Mutations of a minibinder against a DUF1311 domain-containing protein

The target was a DUF1311 domain-containing protein from Alphaproteobacteria.

Target sequence: MFEFVFALAVASATEDLALALRRPLVECSQHLTNDRARHNCLRDLLRDAERELDSALDNARQEAGEADLDSSGMFRAAEMLETAHQHWQTYRDAECARRGALMFVSEESRTDITLDCQVAMTRARASELESN

Starting binder sequence: SIEEEQKKEIDKKIEKIESLIDKGKYKEAAESFKKLYVDTLAKILAMKNFEIRFSLLKKLEKIRKILEKN

Here is the predicted structure of the unmutated complex.
Amino acid sequence: MFEFVFALAVASATEDLALALRRPLVECSQHLTNDRARHNCLRDLLRDAERELDSALDNARQEAGEADLDSSGMFRAAEMLETAHQHWQTYRDAECARRGALMFVSEESRTDITLDCQVAMTRARASELESN
Amino acid sequence: SIEEEQKKEIDKKIEKIESLIDKGKYKEAAESFKKLYVDTLAKILAMKNFEIRFSLLKKLEKIRKILEKN
Repeated sequence: MFEFVFALAVASATEDLALALRRPLVECSQHLTNDRARHNCLRDLLRDAERELDSALDNARQEAGEADLDSSGMFRAAEMLETAHQHWQTYRDAECARRGALMFVSEESRTDITLDCQVAMTRARASELESN
Repeated sequence: SIEEEQKKEIDKKIEKIESLIDKGKYKEAAESFKKLYVDTLAKILAMKNFEIRFSLLKKLEKIRKILEKN
């Protein structure tokens, strides 16, 4: 009876959207009681998110290259893009480590939160680059 | 406060899972735990009250560890 039928008043499309929008950990929830499988699932999601980011970066590099050709390199858009990427990556790693440190109950939980954060931030950055 | 009411609701669900564990009903406990985790993790992580957030996370981690062994 108290199984949480957080029964979605809405069909599986809402469940899929909630999983995609909320947390990568939720996407790996079939492995909640298996640390190795759960962390592998999260690392696979990170790899996928990094491929999405690489694709967005390639498009942004093409745009920056065209801008630099048009301006004869006056503003160095491609160089600015690479600098922004390096700063973002450093920020991602530091912030996700900070969030993981708040979950000091176990190493496994710190890893869960750190990887969940990295996946979410990488997906968000890819989307950000695609919209600009 | 809203977070205190949320904590009370989540604690009740945790207690029911702990009761299942005490009865040795690990499969039922695992299914209930998965639903609770999926339904509440984002909300718990967003809580501003550190003591409430940490209390709930600590309880969830203890249950996860017990279920992992069984």

All structures and effects on binding were computed predictions rather than measurements.

The first mutant had isoleucine in place of Lys34 and phenylalanine in place of Leu45, both in binder helix 2. The lysine had rested against target Ser29 and Leu32, and the leucine against target Ile113. The pair was computed to be unfavorable. The mutant could not be placed reliably on the target, leaving the cause unclear.

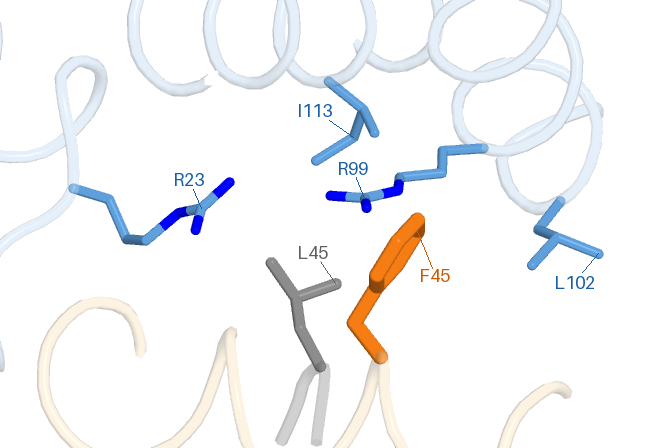
Phenylalanine (orange) in place of binder Leu45 (gray), with target Arg23, Arg99, Leu102 and Ile113 (blue). Here and below, any dashes link polar atoms that lie close in one sampled model; the text follows the consensus of the predictions, so the two can differ.

In helix 3, tyrosine was tried in place of Lys58, which touched target Val105. Predicted binding was essentially unchanged, and the starting design remained the running best. The ring simply took over the same contact.

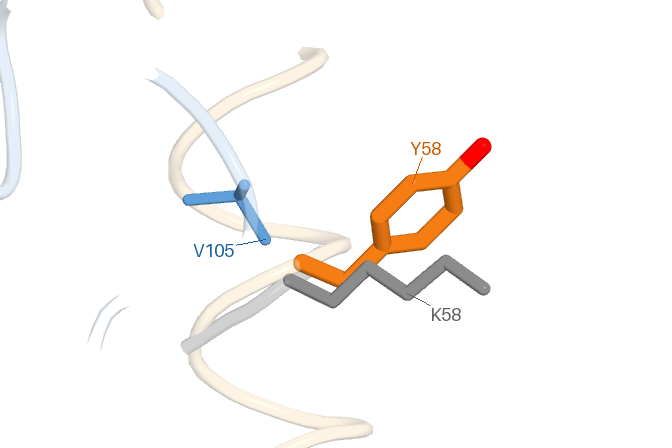
Tyrosine in place of binder Lys58, with target Val105.

Next came methionine in place of Arg64, a helix 3 residue that lay against target Leu32 and formed a salt bridge with target Asp35, close to target Arg38. The mutation was predicted to boost binding and was kept. Methionine only grazed the target, so relief of repulsion from Arg38 may have outweighed the lost salt bridge.

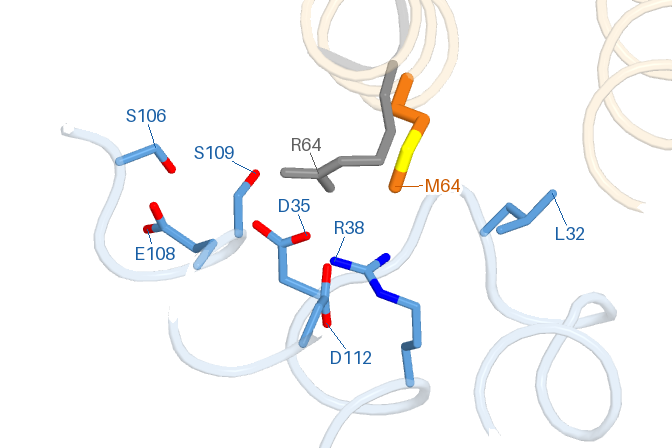
Methionine in place of binder Arg64, with target residues including Leu32, Asp35 and Arg38.

Phenylalanine in place of Tyr37 (helix 2) was combined with asparagine in place of Phe54 (helix 3). The former site had contacted target Leu32, and the latter target Met103 and Phe104. Computed to be strongly favorable, this mutant became the running best. Binder Phe37 reached target Leu25 as well as Leu32, while binder Asn54 hydrogen-bonded to the target backbone at Leu102 and Phe104. Binder Arg53 also gained a bond to that backbone, and binder Phe50 met target Phe104. Nonpolar packing and backbone pairing could both have contributed, but neither mutation was tested alone.

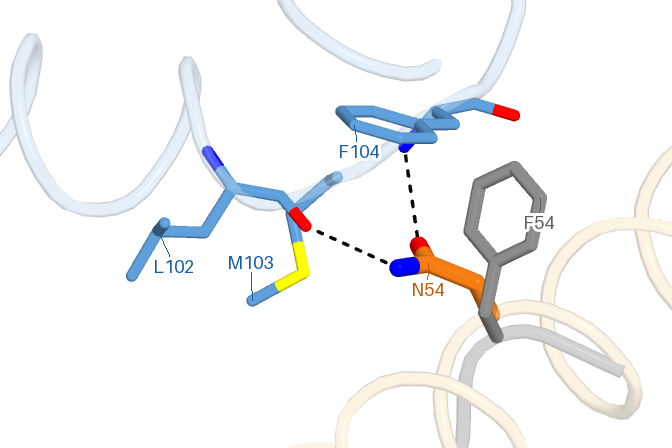
Asparagine in place of binder Phe54, with target Leu102, Met103 and Phe104.

Helix 2 then received glutamine in place of Lys34, which touched target Ser29 and Leu32, and glycine in place of Ala42, which touched target Arg23. Together they were predicted to diminish binding. Glutamine hydrogen-bonded to Ser29 but left Leu32, glycine made little contact, and binder Phe50 parted from target Phe104. Reduced packing or glycine's weak helix preference may have been responsible.

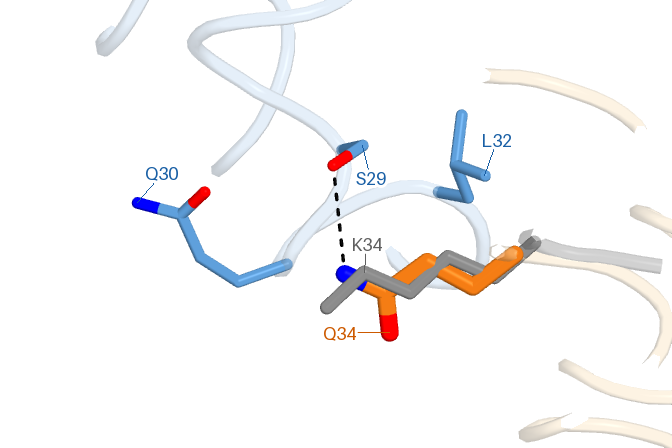
Glutamine in place of binder Lys34, with target Ser29, Gln30 and Leu32.

Isoleucine in place of Leu41 altered a helix 2 residue lying against target Arg23, Leu25 and Val26. This mutation was computed to be favorable and was carried forward. Isoleucine touched the same residues only lightly, so the contacts did not explain the gain.

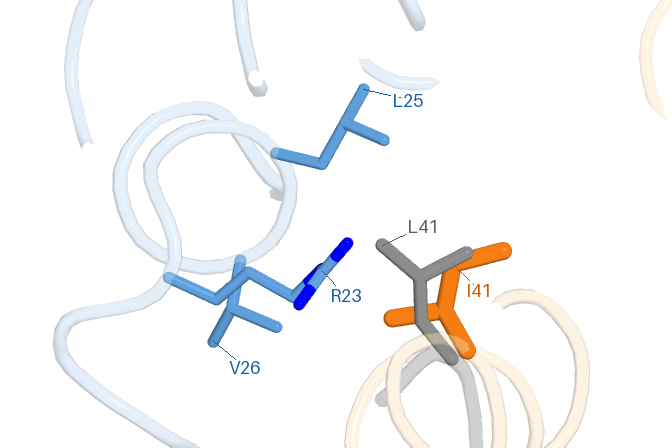
Isoleucine in place of binder Leu41, with target Arg23, Leu25 and Val26.

At the neighboring position, leucine was put in place of Ala42, beside target Arg23. It was predicted to diminish binding sharply. The binder shifted, leaving the leucine brushing target Met103 and Ile113, which suggested that the earlier arrangement had no room for the larger side chain.

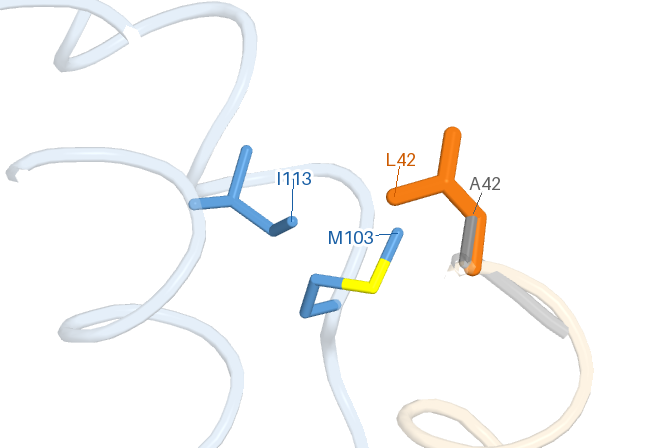
Leucine in place of binder Ala42, with target Met103 and Ile113 and the old binder overlaid on the new pose.

Another mutant had asparagine in place of Glu18, a helix 1 residue without stable target contact, and leucine in place of Phe33, a helix 2 residue touching target Leu32. The combination was predicted to boost binding, and both mutations entered the running best. Asparagine made no lasting contact, and leucine stayed against Leu32, which gained binder Met64 as a partner and lost binder Lys34. Binder Glu68 also reached target Asn34. Repacking around this target loop was a plausible cause, although an indirect effect of the asparagine could not be excluded.

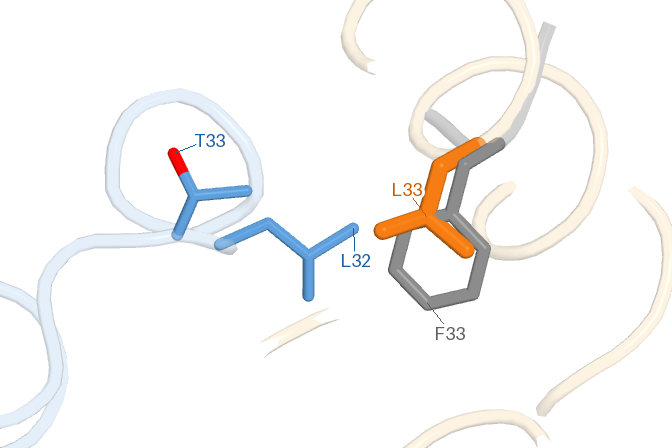
Leucine in place of binder Phe33, with target Leu32 and Thr33.

Glutamate in place of Asp39 lengthened a helix 2 side chain that had no consistent target partner. The mutation was computed to be about neutral and was not kept. Glutamate preserved the charge and likewise found no partner.

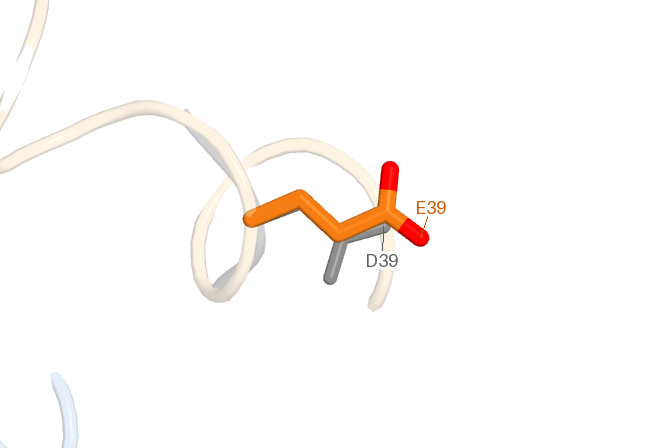
Glutamate in place of binder Asp39, with no target residue near enough to draw.

Aspartate in place of Ala46 (helix 2) was paired with lysine in place of Glu51 (helix 3). Neither original residue engaged the target steadily. Predicted binding stayed about level, and the pair was set aside. Aspartate formed a salt bridge with target Arg23 to no evident benefit, while lysine remained free.

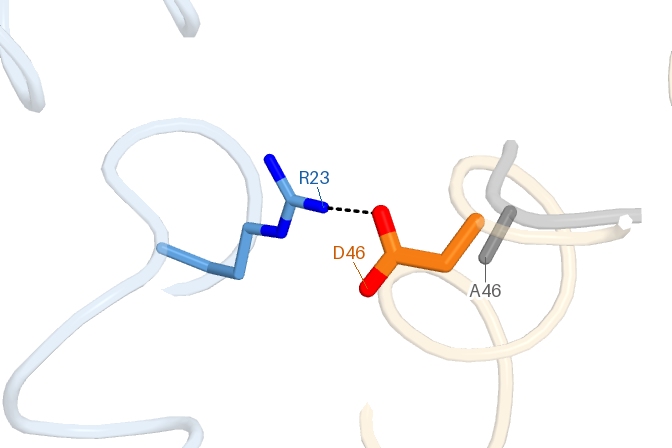
Aspartate in place of binder Ala46, with target Arg23.

Lysine in place of Glu51, outside the interface, was then tested alone. It too was computed to be about neutral and was dropped. Lysine again made no stable contact, so it had probably not masked a gain from the preceding mutant's salt bridge.

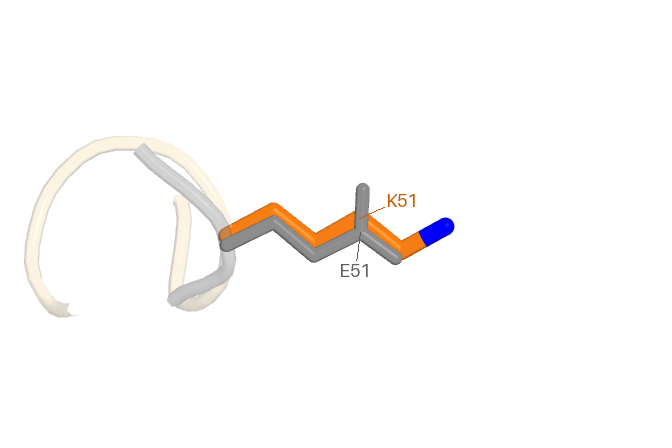
Lysine in place of binder Glu51, with no target residue near enough to draw.

Glutamine in place of Lys34 and glycine in place of Ala42 were tried again on the updated running best, where the lysine touched target Ser29 and the alanine just reached target Arg23. This time the pair was computed to be strongly unfavorable. No dependable binding arrangement emerged, and the two effects could not be separated.

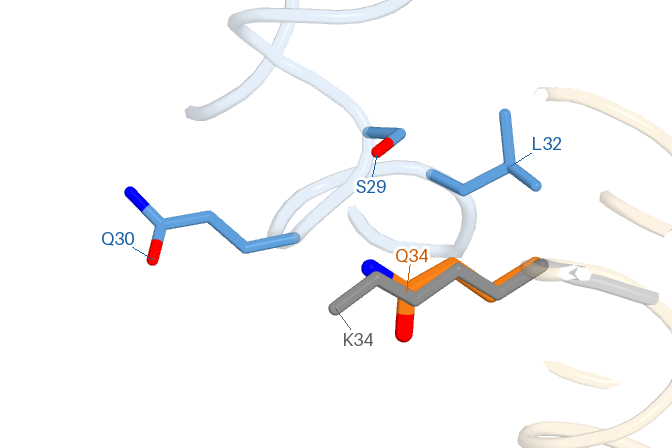
Glutamine in place of binder Lys34, overlaid on the earlier pose, with target Ser29, Gln30 and Leu32.

Asparagine was introduced in place of Arg53, a helix 3 residue that hydrogen-bonded to the backbone of target Leu102 and lay along target Met103. This single mutation was predicted to diminish binding greatly. The resulting complex was too uncertain to interpret, but asparagine was probably too short to reproduce arginine's contacts.

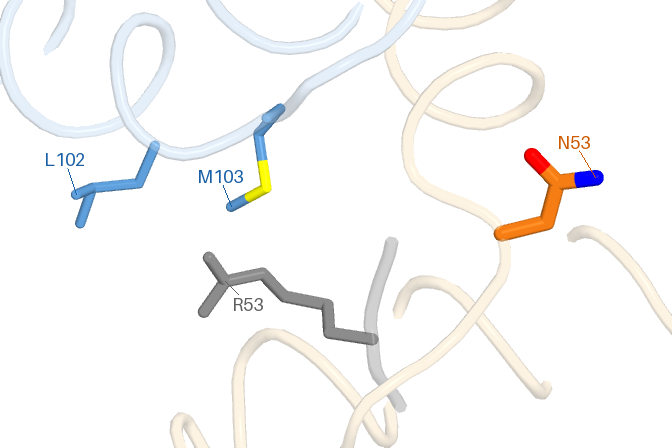
Asparagine in place of binder Arg53, overlaid on the earlier pose, with target Leu102 and Met103.

Glutamine in place of Lys34 was next combined with serine in place of Phe50 in helix 3. The original residues touched target Ser29 and Phe104, respectively. The mutant was computed to be highly unfavorable. Glutamine hydrogen-bonded to Ser29, but serine lost hold of Phe104, and binder Leu33, Leu45 and Arg53 also lost contacts. Removing the aromatic ring may have loosened the interface, though glutamine could have shared responsibility.

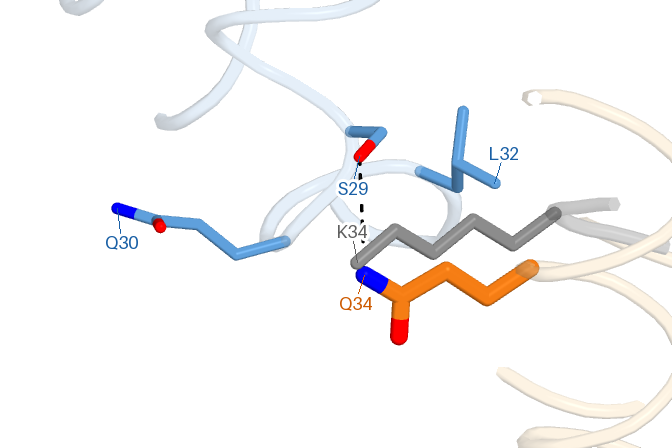
Glutamine in place of binder Lys34, with target Ser29, Gln30 and Leu32.

Leucine was tested in place of Asn54, which rested against target Phe104 and hydrogen-bonded to its backbone. Binding was predicted to diminish steeply. Leucine contacted target Met103 and Phe104, but its side chain could not form the hydrogen bond. Because the two residues are similar in size, the polar amide appeared to be what mattered.

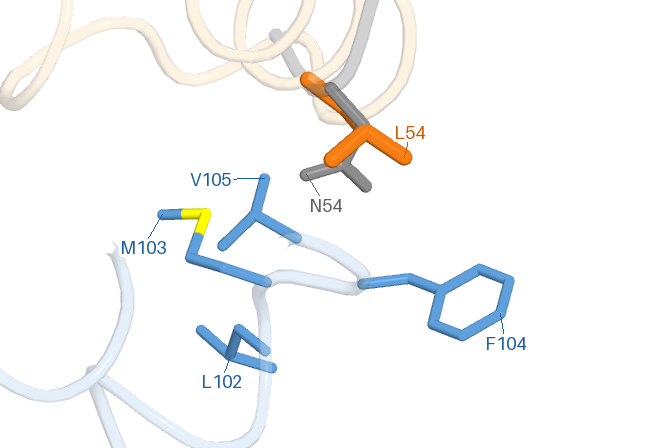
Leucine in place of binder Asn54, with target Leu102, Met103, Phe104 and Val105.

Helix 3 then received isoleucine in place of Phe50, the partner of target Phe104, and lysine in place of Glu68, which lay along target Thr33, Asn34 and Asp35 and hydrogen-bonded to the Asp35 backbone. These mutations were computed to be unfavorable. Isoleucine still touched Phe104, while lysine traded glutamate's contacts for a salt bridge with Asp35. Either that exchange or the missing ring could have explained the decline.

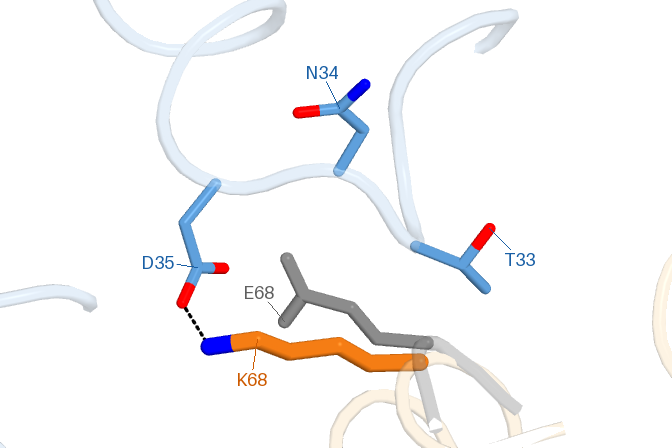
Lysine in place of binder Glu68, with target Thr33, Asn34 and Asp35.

Isoleucine in place of Arg53 and aspartate in place of Glu68 changed residues bonded to the target backbone at Leu102 and Asp35, respectively. The pair was predicted to diminish binding severely, and no trustworthy complex was obtained. The result was consistent with the earlier sensitivity of binder Arg53, although the shorter acid may also have contributed.

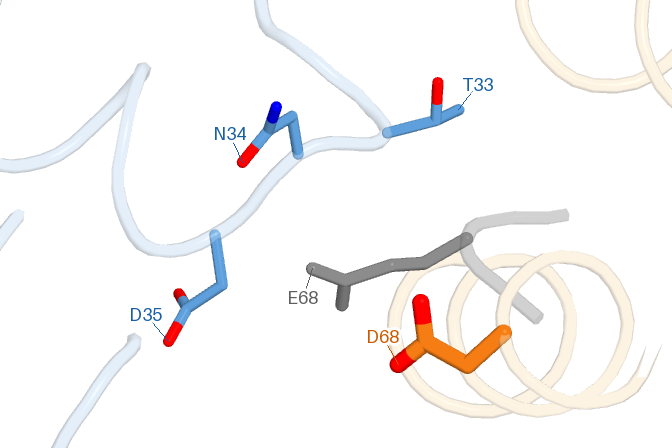
Aspartate in place of binder Glu68, overlaid on the earlier pose, with target Thr33, Asn34 and Asp35.

The best design overall was the eighth mutant, carrying Asn18, Leu33, Phe37, Ile41, Asn54 and Met64. It was computed to be far more favorable than the start, and its interface was predicted with confidence.

Final binder sequence: SIEEEQKKEIDKKIEKINSLIDKGKYKEAAESLKKLFVDTIAKILAMKNFEIRNSLLKKLEKIMKILEKN

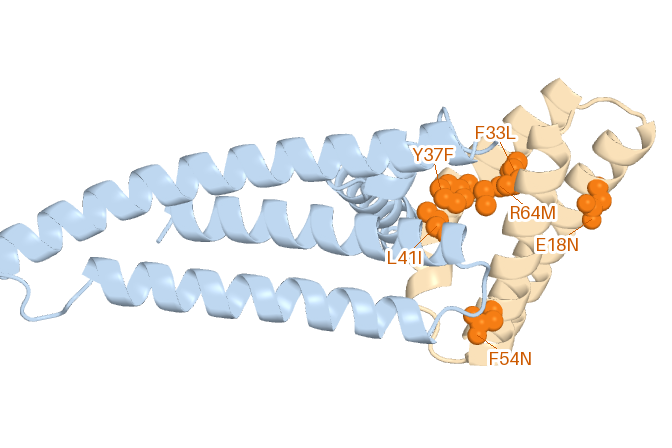
The final complex, with the target in pale blue, the binder in pale orange and the mutated side chains as orange spheres.

Overall, the predictions favored a largely nonpolar face on binder helix 2, with Leu33, Phe37 and Val38 covering target Leu25, Val26 and Leu32, and binder Leu45 meeting target Met103 and Ile113. They preferred isoleucine to leucine at binder position 41, and uncharged methionine to arginine at position 64. On helix 3, they favored polar side chains able to reach the target backbone, most clearly the long Arg53 and the amide of Asn54 at target Leu102 and Phe104. Binder Glu61 and Glu68 made similar bonds at target Ser106 and Asp35, although Glu61 was never varied. Support for keeping binder Lys34, aromatic Phe50 and Glu68 came only from paired mutations. The predictions argued against bulk at binder Ala42, and possibly glycine there, and against giving up backbone hydrogen bonds; mutants that added salt bridges showed no computed advantage.